Mutating a nanobody against a Helicobacter protein

The target is the RQC P-site tRNA stabilizing factor from Helicobacter.

Target sequence: MRIDKFLQSVGLVKRRVLATDMCNVGAVWLNGSCAKASKEVKAGDTISLHYLKGIEEYTILQIPALKNVPRKDTHLYIAPKTKE

Starting nanobody, numbered sequentially along the chain: QWQLVESGGGLVQAGGSLRLSCTASGFTFSILIEGWYRQTAGNEREWVAFILAGGLTHYADSVKGRFTISRDNAKNTVYLQMNSLKPEDTAVYYCAAIASPSGRYIDGDRYWGQGTPVTVSS

All structures and binding outcomes here are computed, not measured.

Trial 1. The starting nanobody has no reliable pose, so the contacts of its F50 (CDR2) and R104 (CDR3) are unknown. For binding, is F50L/R104K an improvement or a regression? Prediction: A regression. The variant's pose is also uncertain, so contacts cannot explain why. The start remains the reference, meaning the best design so far.

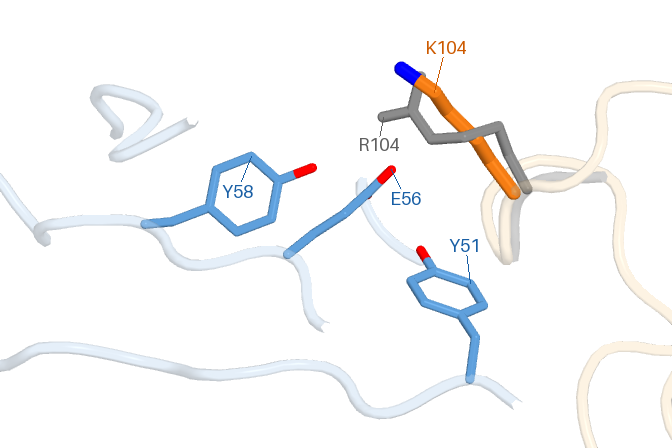
R104K near target Y51, E56 and Y58, with the old side chain gray, the new one orange and target residues blue. These views use one predicted model apiece and draw its polar contacts as dashes; the discussion ignores those that don't recur across predictions.

Trial 2. I51M/A53Y/Y105D changes two CDR2 residues and one in CDR3, again without known contacts. Is it deleterious to binding? Prediction: Yes, deleterious. No dependable pose emerges to suggest a cause.

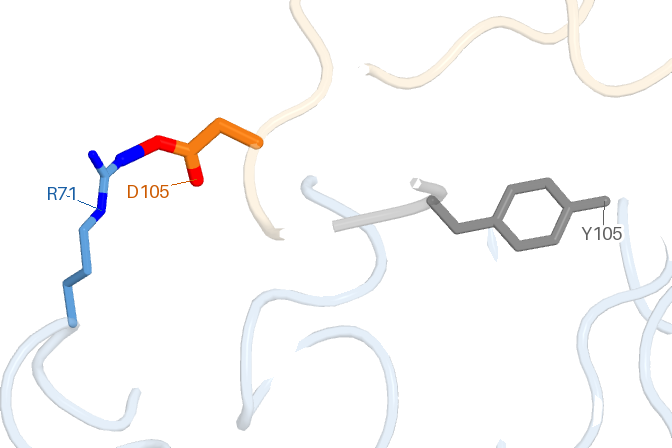
Y105D near target R71, with the old binder laid onto the new pose.

Trial 3. R110K swaps one positive CDR3 residue, its partners unknown, for another. Does the variant gain or lose affinity? Prediction: It gains a great deal. The nanobody now adopts a well-defined pose, with K110 forming a salt bridge to target D21. Since the charge is unchanged, lysine's shorter, slimmer side chain probably fits better beside this helix. This variant becomes the reference.

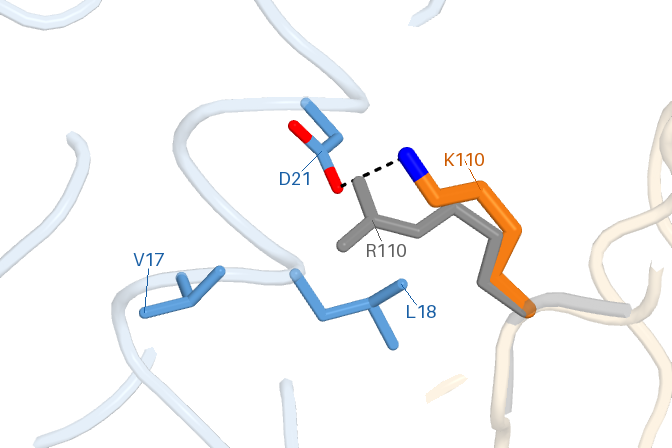
R110K with target V17, L18 and D21.

Trial 4. Binder A53 nestles against target H50, G54 and I55 and shares a backbone hydrogen bond with target Y51. Is A53W a step forward or back? Prediction: A large step back. The pose becomes uncertain, likely because tryptophan cannot fit so close to the target's strands.

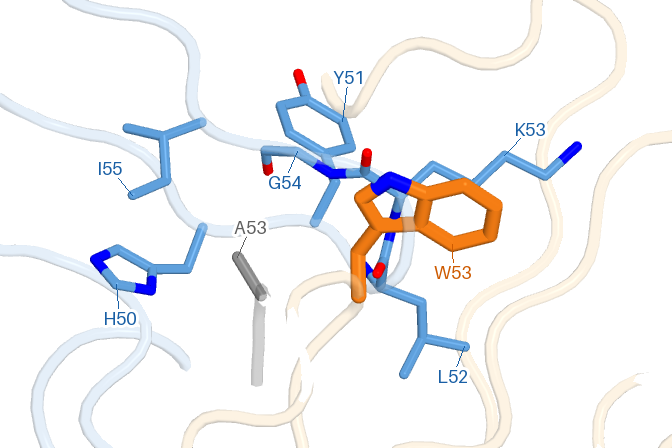
A53W laid onto the earlier pose, beside target H50 through I55.

Trial 5. A53S adds just a hydroxyl to the same alanine beside target H50, G54 and I55. Does it harm binding? Prediction: No, it is neutral. S53 keeps the backbone bond and the contact with target G54, and hydrogen-bonds to target H50. That may offset its lost packing on target I55. The reference keeps alanine.

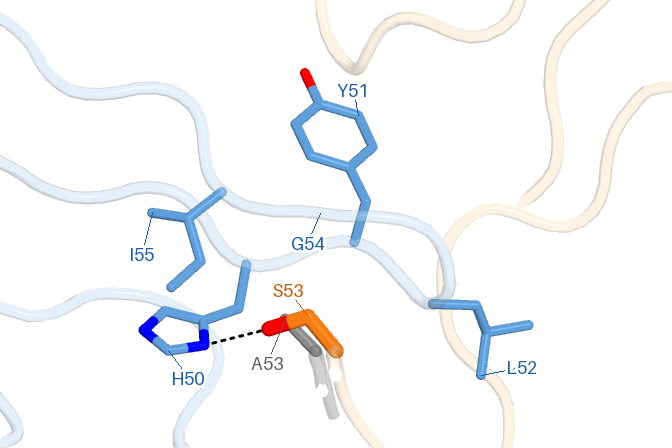
A53S with target H50, Y51, G54 and I55.

Trial 6. Binder R104 forms a salt bridge with target E56 and a hydrogen bond with Y58. Its neighbor Y105 lies against target M22, L49, H50 and Y51, hydrogen-bonding to the last two. Does R104H/Y105L raise or lower affinity? Prediction: It lowers it sharply. H104 manages only a hydrogen bond to target E56, while L105 touches target V13, M22 and Y51 without hydrogen bonds. Losing either the charge pair or the aromatic ring could be responsible.

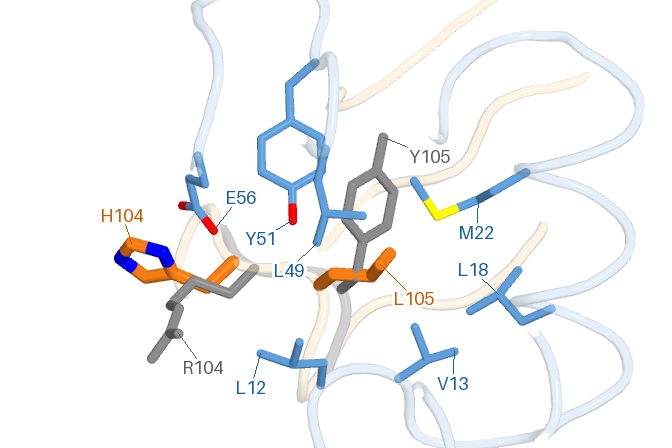
R104H/Y105L with target V13, M22, Y51 and E56.

Trial 7. Binder L32 in CDR1 touches target Y51 and bonds to the backbone of target L52. The binder's own L52 rests on target G26 and H50, and R104 pairs with target E56. Is L32D/L52E/R104F an improvement or a regression? Prediction: A severe regression. No trustworthy pose remains, plausibly because two acids enter packing sites just as a salt bridge is removed.

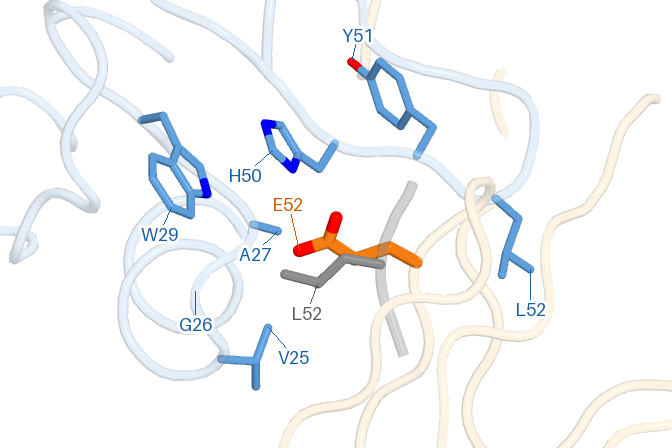
Binder L52E with target G26, A27, W29 and H50.

Trial 8. Binder F50 and I98 meet a target helix at V25 and L18, respectively. Is F50Y/I98Y deleterious? Prediction: Yes, strongly. The nanobody can no longer be placed reliably. Either tyrosine might push a hydroxyl into a nonpolar contact where it lacks a partner.

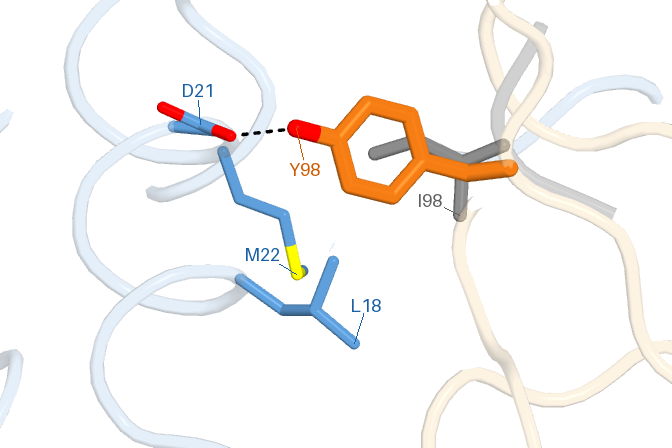
I98Y with target L18, D21 and M22.

Trial 9. Binder H58 hydrogen-bonds to the backbone of target V25 and G26, Y105 sits among target M22 and L49 to Y51, and I106 contacts target G11 and L12. Does H58N/Y105I/I106S gain or lose affinity? Prediction: It loses affinity. N58 bonds only to target V25, S106 retains just a backbone bond to target L12, and I105 touches only target M22 and Y51. Tyrosine's lost packing and hydrogen bonds are a likely cause, though no mutation is isolated.

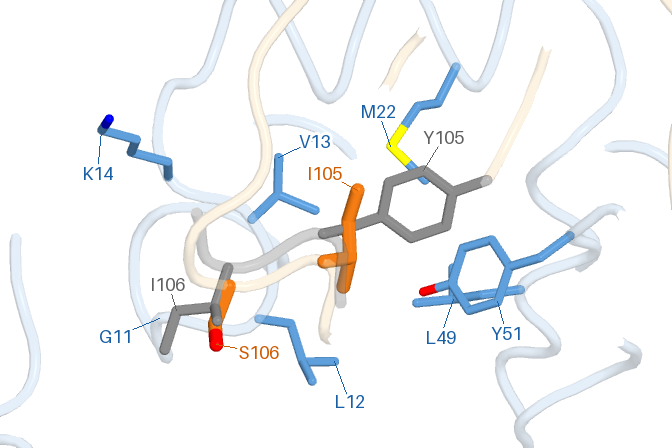
Y105I/I106S with target G11, L12, M22 and Y51.

Trial 10. Binder L52 leans on target G26 and H50, and I98 on target L18. In terms of binding, is L52M/I98V an improvement or a regression over the reference? Prediction: A substantial regression. Both residues stay hydrophobic, yet the pose becomes unreliable. Perhaps valine is too short to reach the helix, or methionine fits less snugly than leucine.

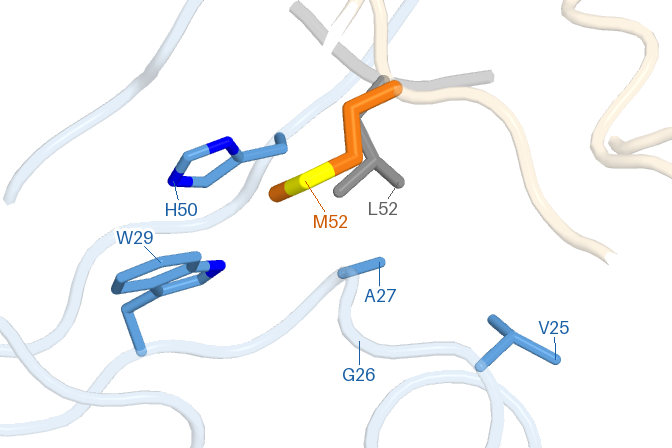
Binder L52M with target G26, A27, W29 and H50.

Trial 11. Binder I106 touches target G11 and shares a backbone hydrogen bond with target L12. Does I106P hurt binding? Prediction: No, it performs on par. Proline, which has no backbone NH, loses the bond but packs against target L12, while binder I98 picks up target M22. These changes may cancel out, and the reference stays.

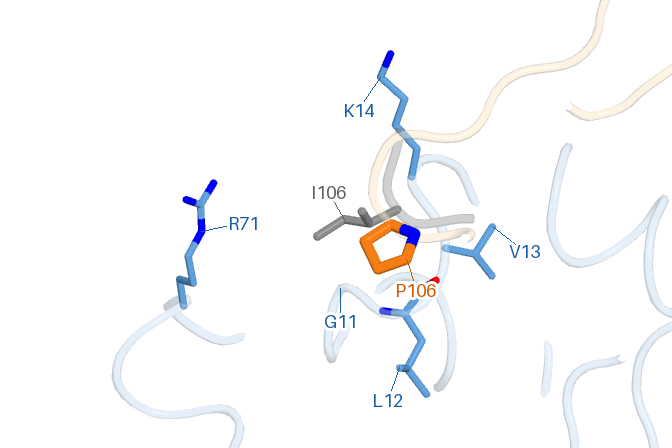
I106P with target G11 through K14.

Trial 12. Binder L52 contacts target G26 and H50, while binder G54 only grazes target L52. Does L52W/G54V strengthen or weaken binding? Prediction: It weakens it greatly. There is no clear pose to inspect, but extra bulk on both sides of binder A53 could crowd this close-fitting turn.

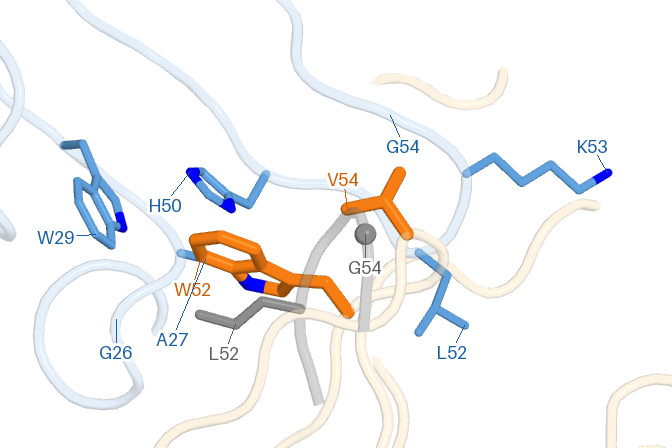
Binder L52W/G54V laid onto the earlier pose, near target G26, W29, H50 and L52.

Trial 13. Binder I31 rests against target L52, and G108 brushes target K14 and L18. Is I31V/G108M an improvement or a regression? Prediction: A large regression. V31 still meets target L52, while M108 packs against target V13, M22 and Y51 and makes backbone bonds to L12 and K14. However, the pose shifts, costing binder L32 its backbone bond and binder W47 its contact with target V25. Methionine may win its contacts by displacing the rest of the interface.

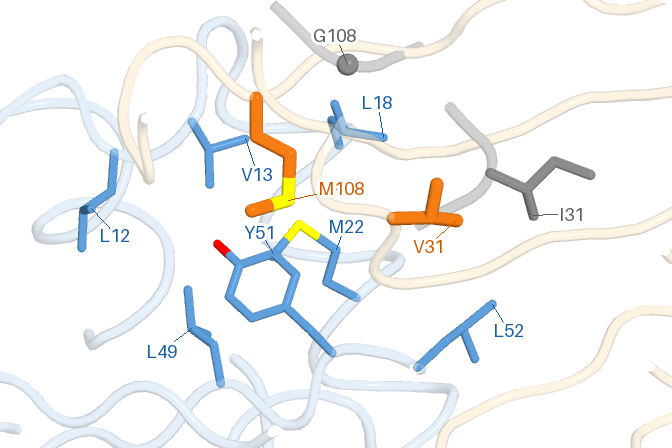
I31V/G108M with target V13, M22, Y51 and L52.

Trial 14. Binder I51 touches target L52, and Y105 spans target M22 and the L49 to Y51 strand. Is I51Y/Y105V deleterious? Prediction: Yes, severely. Binder Y51 preserves the old contact, but V105 reaches only target V13, M22 and Y51, and binder R104 loses target E56 and Y58. This suggests that Y105 also helps position its neighbor.

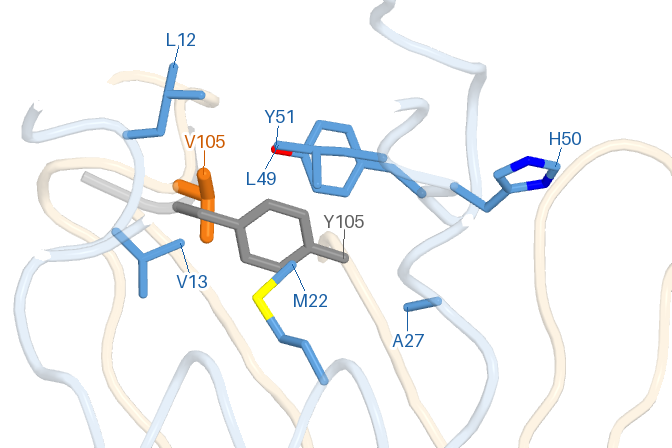
Y105V with target V13, M22, L49, H50 and Y51.

Trial 15. Binder H58 bonds to target V25 and G26, and D109 forms a salt bridge with target R15. Does H58N/D109E gain or lose affinity? Prediction: Neither; affinity is conserved. The longer E109 pairs with both target K14 and R15, possibly balancing N58, which keeps only the bond to target V25. The reference is unchanged.

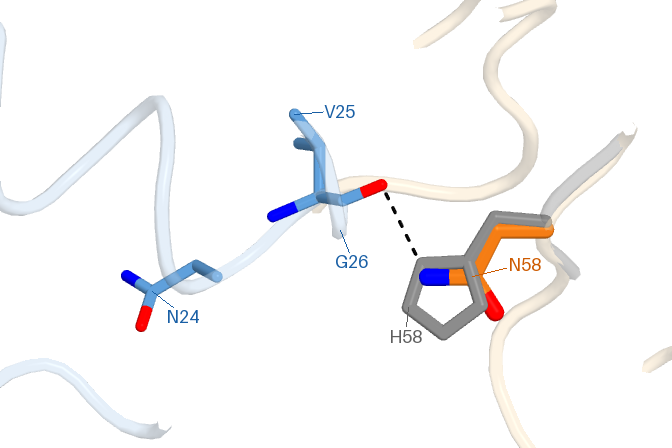
H58N with target N24, V25 and G26.

Trial 16. Binder H58 lies on target V25 and G26, I98 touches target L18, and G108 skims target K14 and L18. Is H58N/I98F/G108A a step forward or back? Prediction: A step forward. F98 spreads across target L18, D21 and M22, while N58 bonds to target V25 and A108 hardly makes contact. Broader coverage of the helix by a ring without tyrosine's hydroxyl is a plausible reason, though F98 is not tested alone. All three mutations enter the reference.

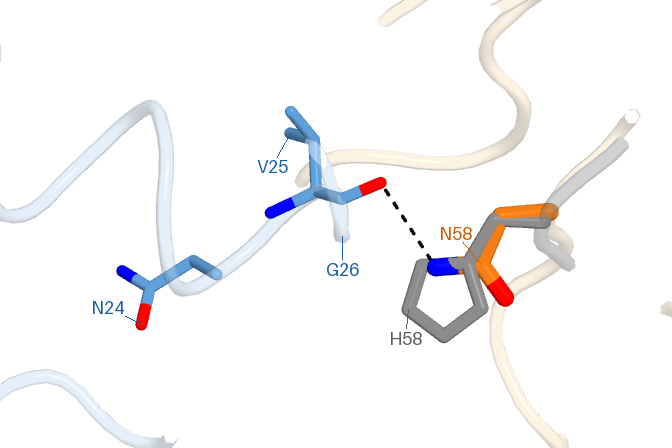
H58N beside target N24 through G26.

Trial 17. Binder G54 lightly touches target L52, and I106 contacts target G11 and L12. Is G54R/I106S deleterious? Prediction: No, it is advantageous. R54 packs against target I55, and S106 keeps the backbone bond to target L12. Binder Y105 adds target V13 and trades its backbone bond with target Y51 for one with K14. Arginine's reach or a subtly resettled CDR3 could explain the gain, and both mutations are carried forward.

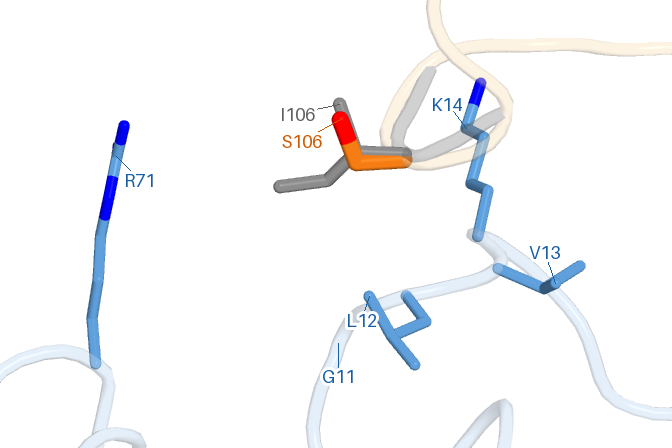
I106S with target G11 through K14.

Trial 18. Binder F50 touches target V25, A53 fits against target H50, G54 and I55, and A108 grazes target K14 and L18. Does F50W/A53L/A108I raise or lower affinity? Prediction: It lowers it steeply. The pose is no longer dependable. All three side chains grow, so crowding is likely, as with A53W.

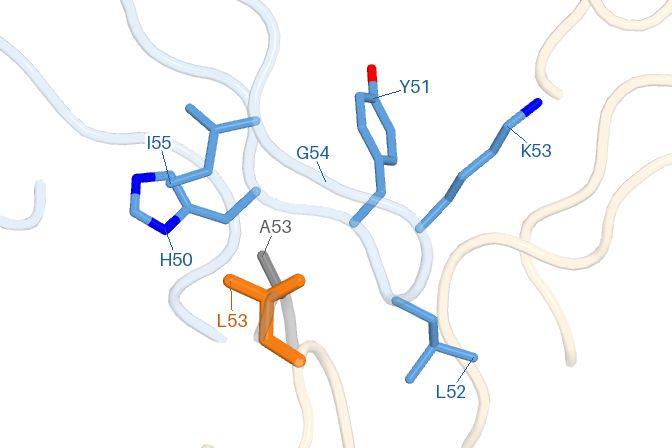
A53L with target H50 through I55.

Trial 19. Binder F50 rests on target V25, and Y105 packs among target V13, M22 and L49 to Y51. Is F50V/Y105W an improvement or a regression? Prediction: A major regression. V50 still touches target V25, and W105 keeps the bond to target H50's backbone but loses target V13 and K14. Binder A53 also loses a hydrogen bond to target H50. The larger ring may fit poorly, or valine may cover too little surface.

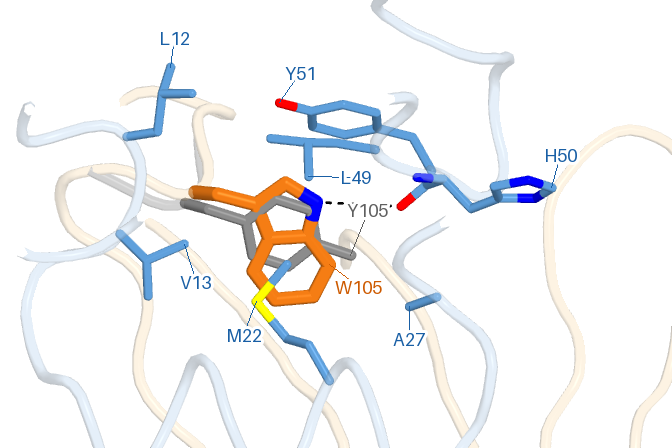
Y105W with target V13, M22, L49, H50 and Y51.

The best design overall carries G54R/H58N/I98F/I106S/G108A/R110K and is predicted to bind far better than the start.

Final sequence: QWQLVESGGGLVQAGGSLRLSCTASGFTFSILIEGWYRQTAGNEREWVAFILARGLTNYADSVKGRFTISRDNAKNTVYLQMNSLKPEDTAVYYCAAFASPSGRYSDADKYWGQGTPVTVSS

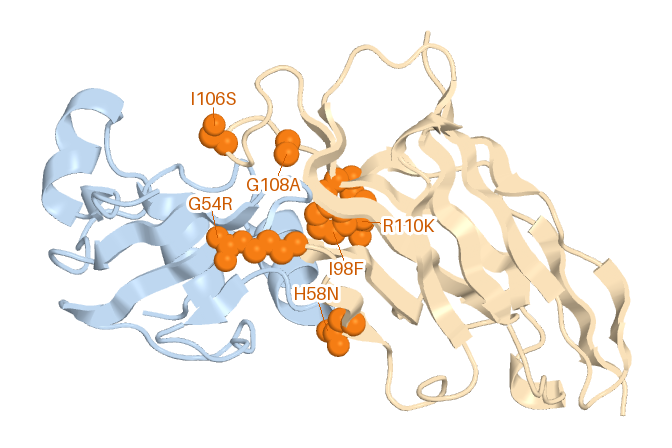
The final complex, with the target pale blue, the binder pale orange and side chains that differ from the start as orange spheres.

The predictions favor a binder whose CDR3 combines aromatic packing with salt bridges. Y105 sits between target M22 and the L49 to Y51 strand, and F98 covers the helix around target L18. Binder R104, D109 and K110 pair with target E56, R15 and D21, respectively. Lysine at 110 has the clearest support, as the only gain from a single mutation.

Elsewhere, the models favor keeping hydrophobic binder residues 31 to 33 and I51 around target Y51 and L52, W47 and F50 on target V25, and binder L52 beside target G26 and H50. Binder position 53 suits small alanine or serine, and 108 glycine or alanine. There appears to be more freedom at 54, 58 and 106, and either acid serves at 109.

The predictions argue against bulk at binder position 53. They also disfavor large residues at 108, tyrosine or valine at 98, and replacing binder F50, L52, R104 or Y105, although those warnings rest on variants carrying several mutations at once.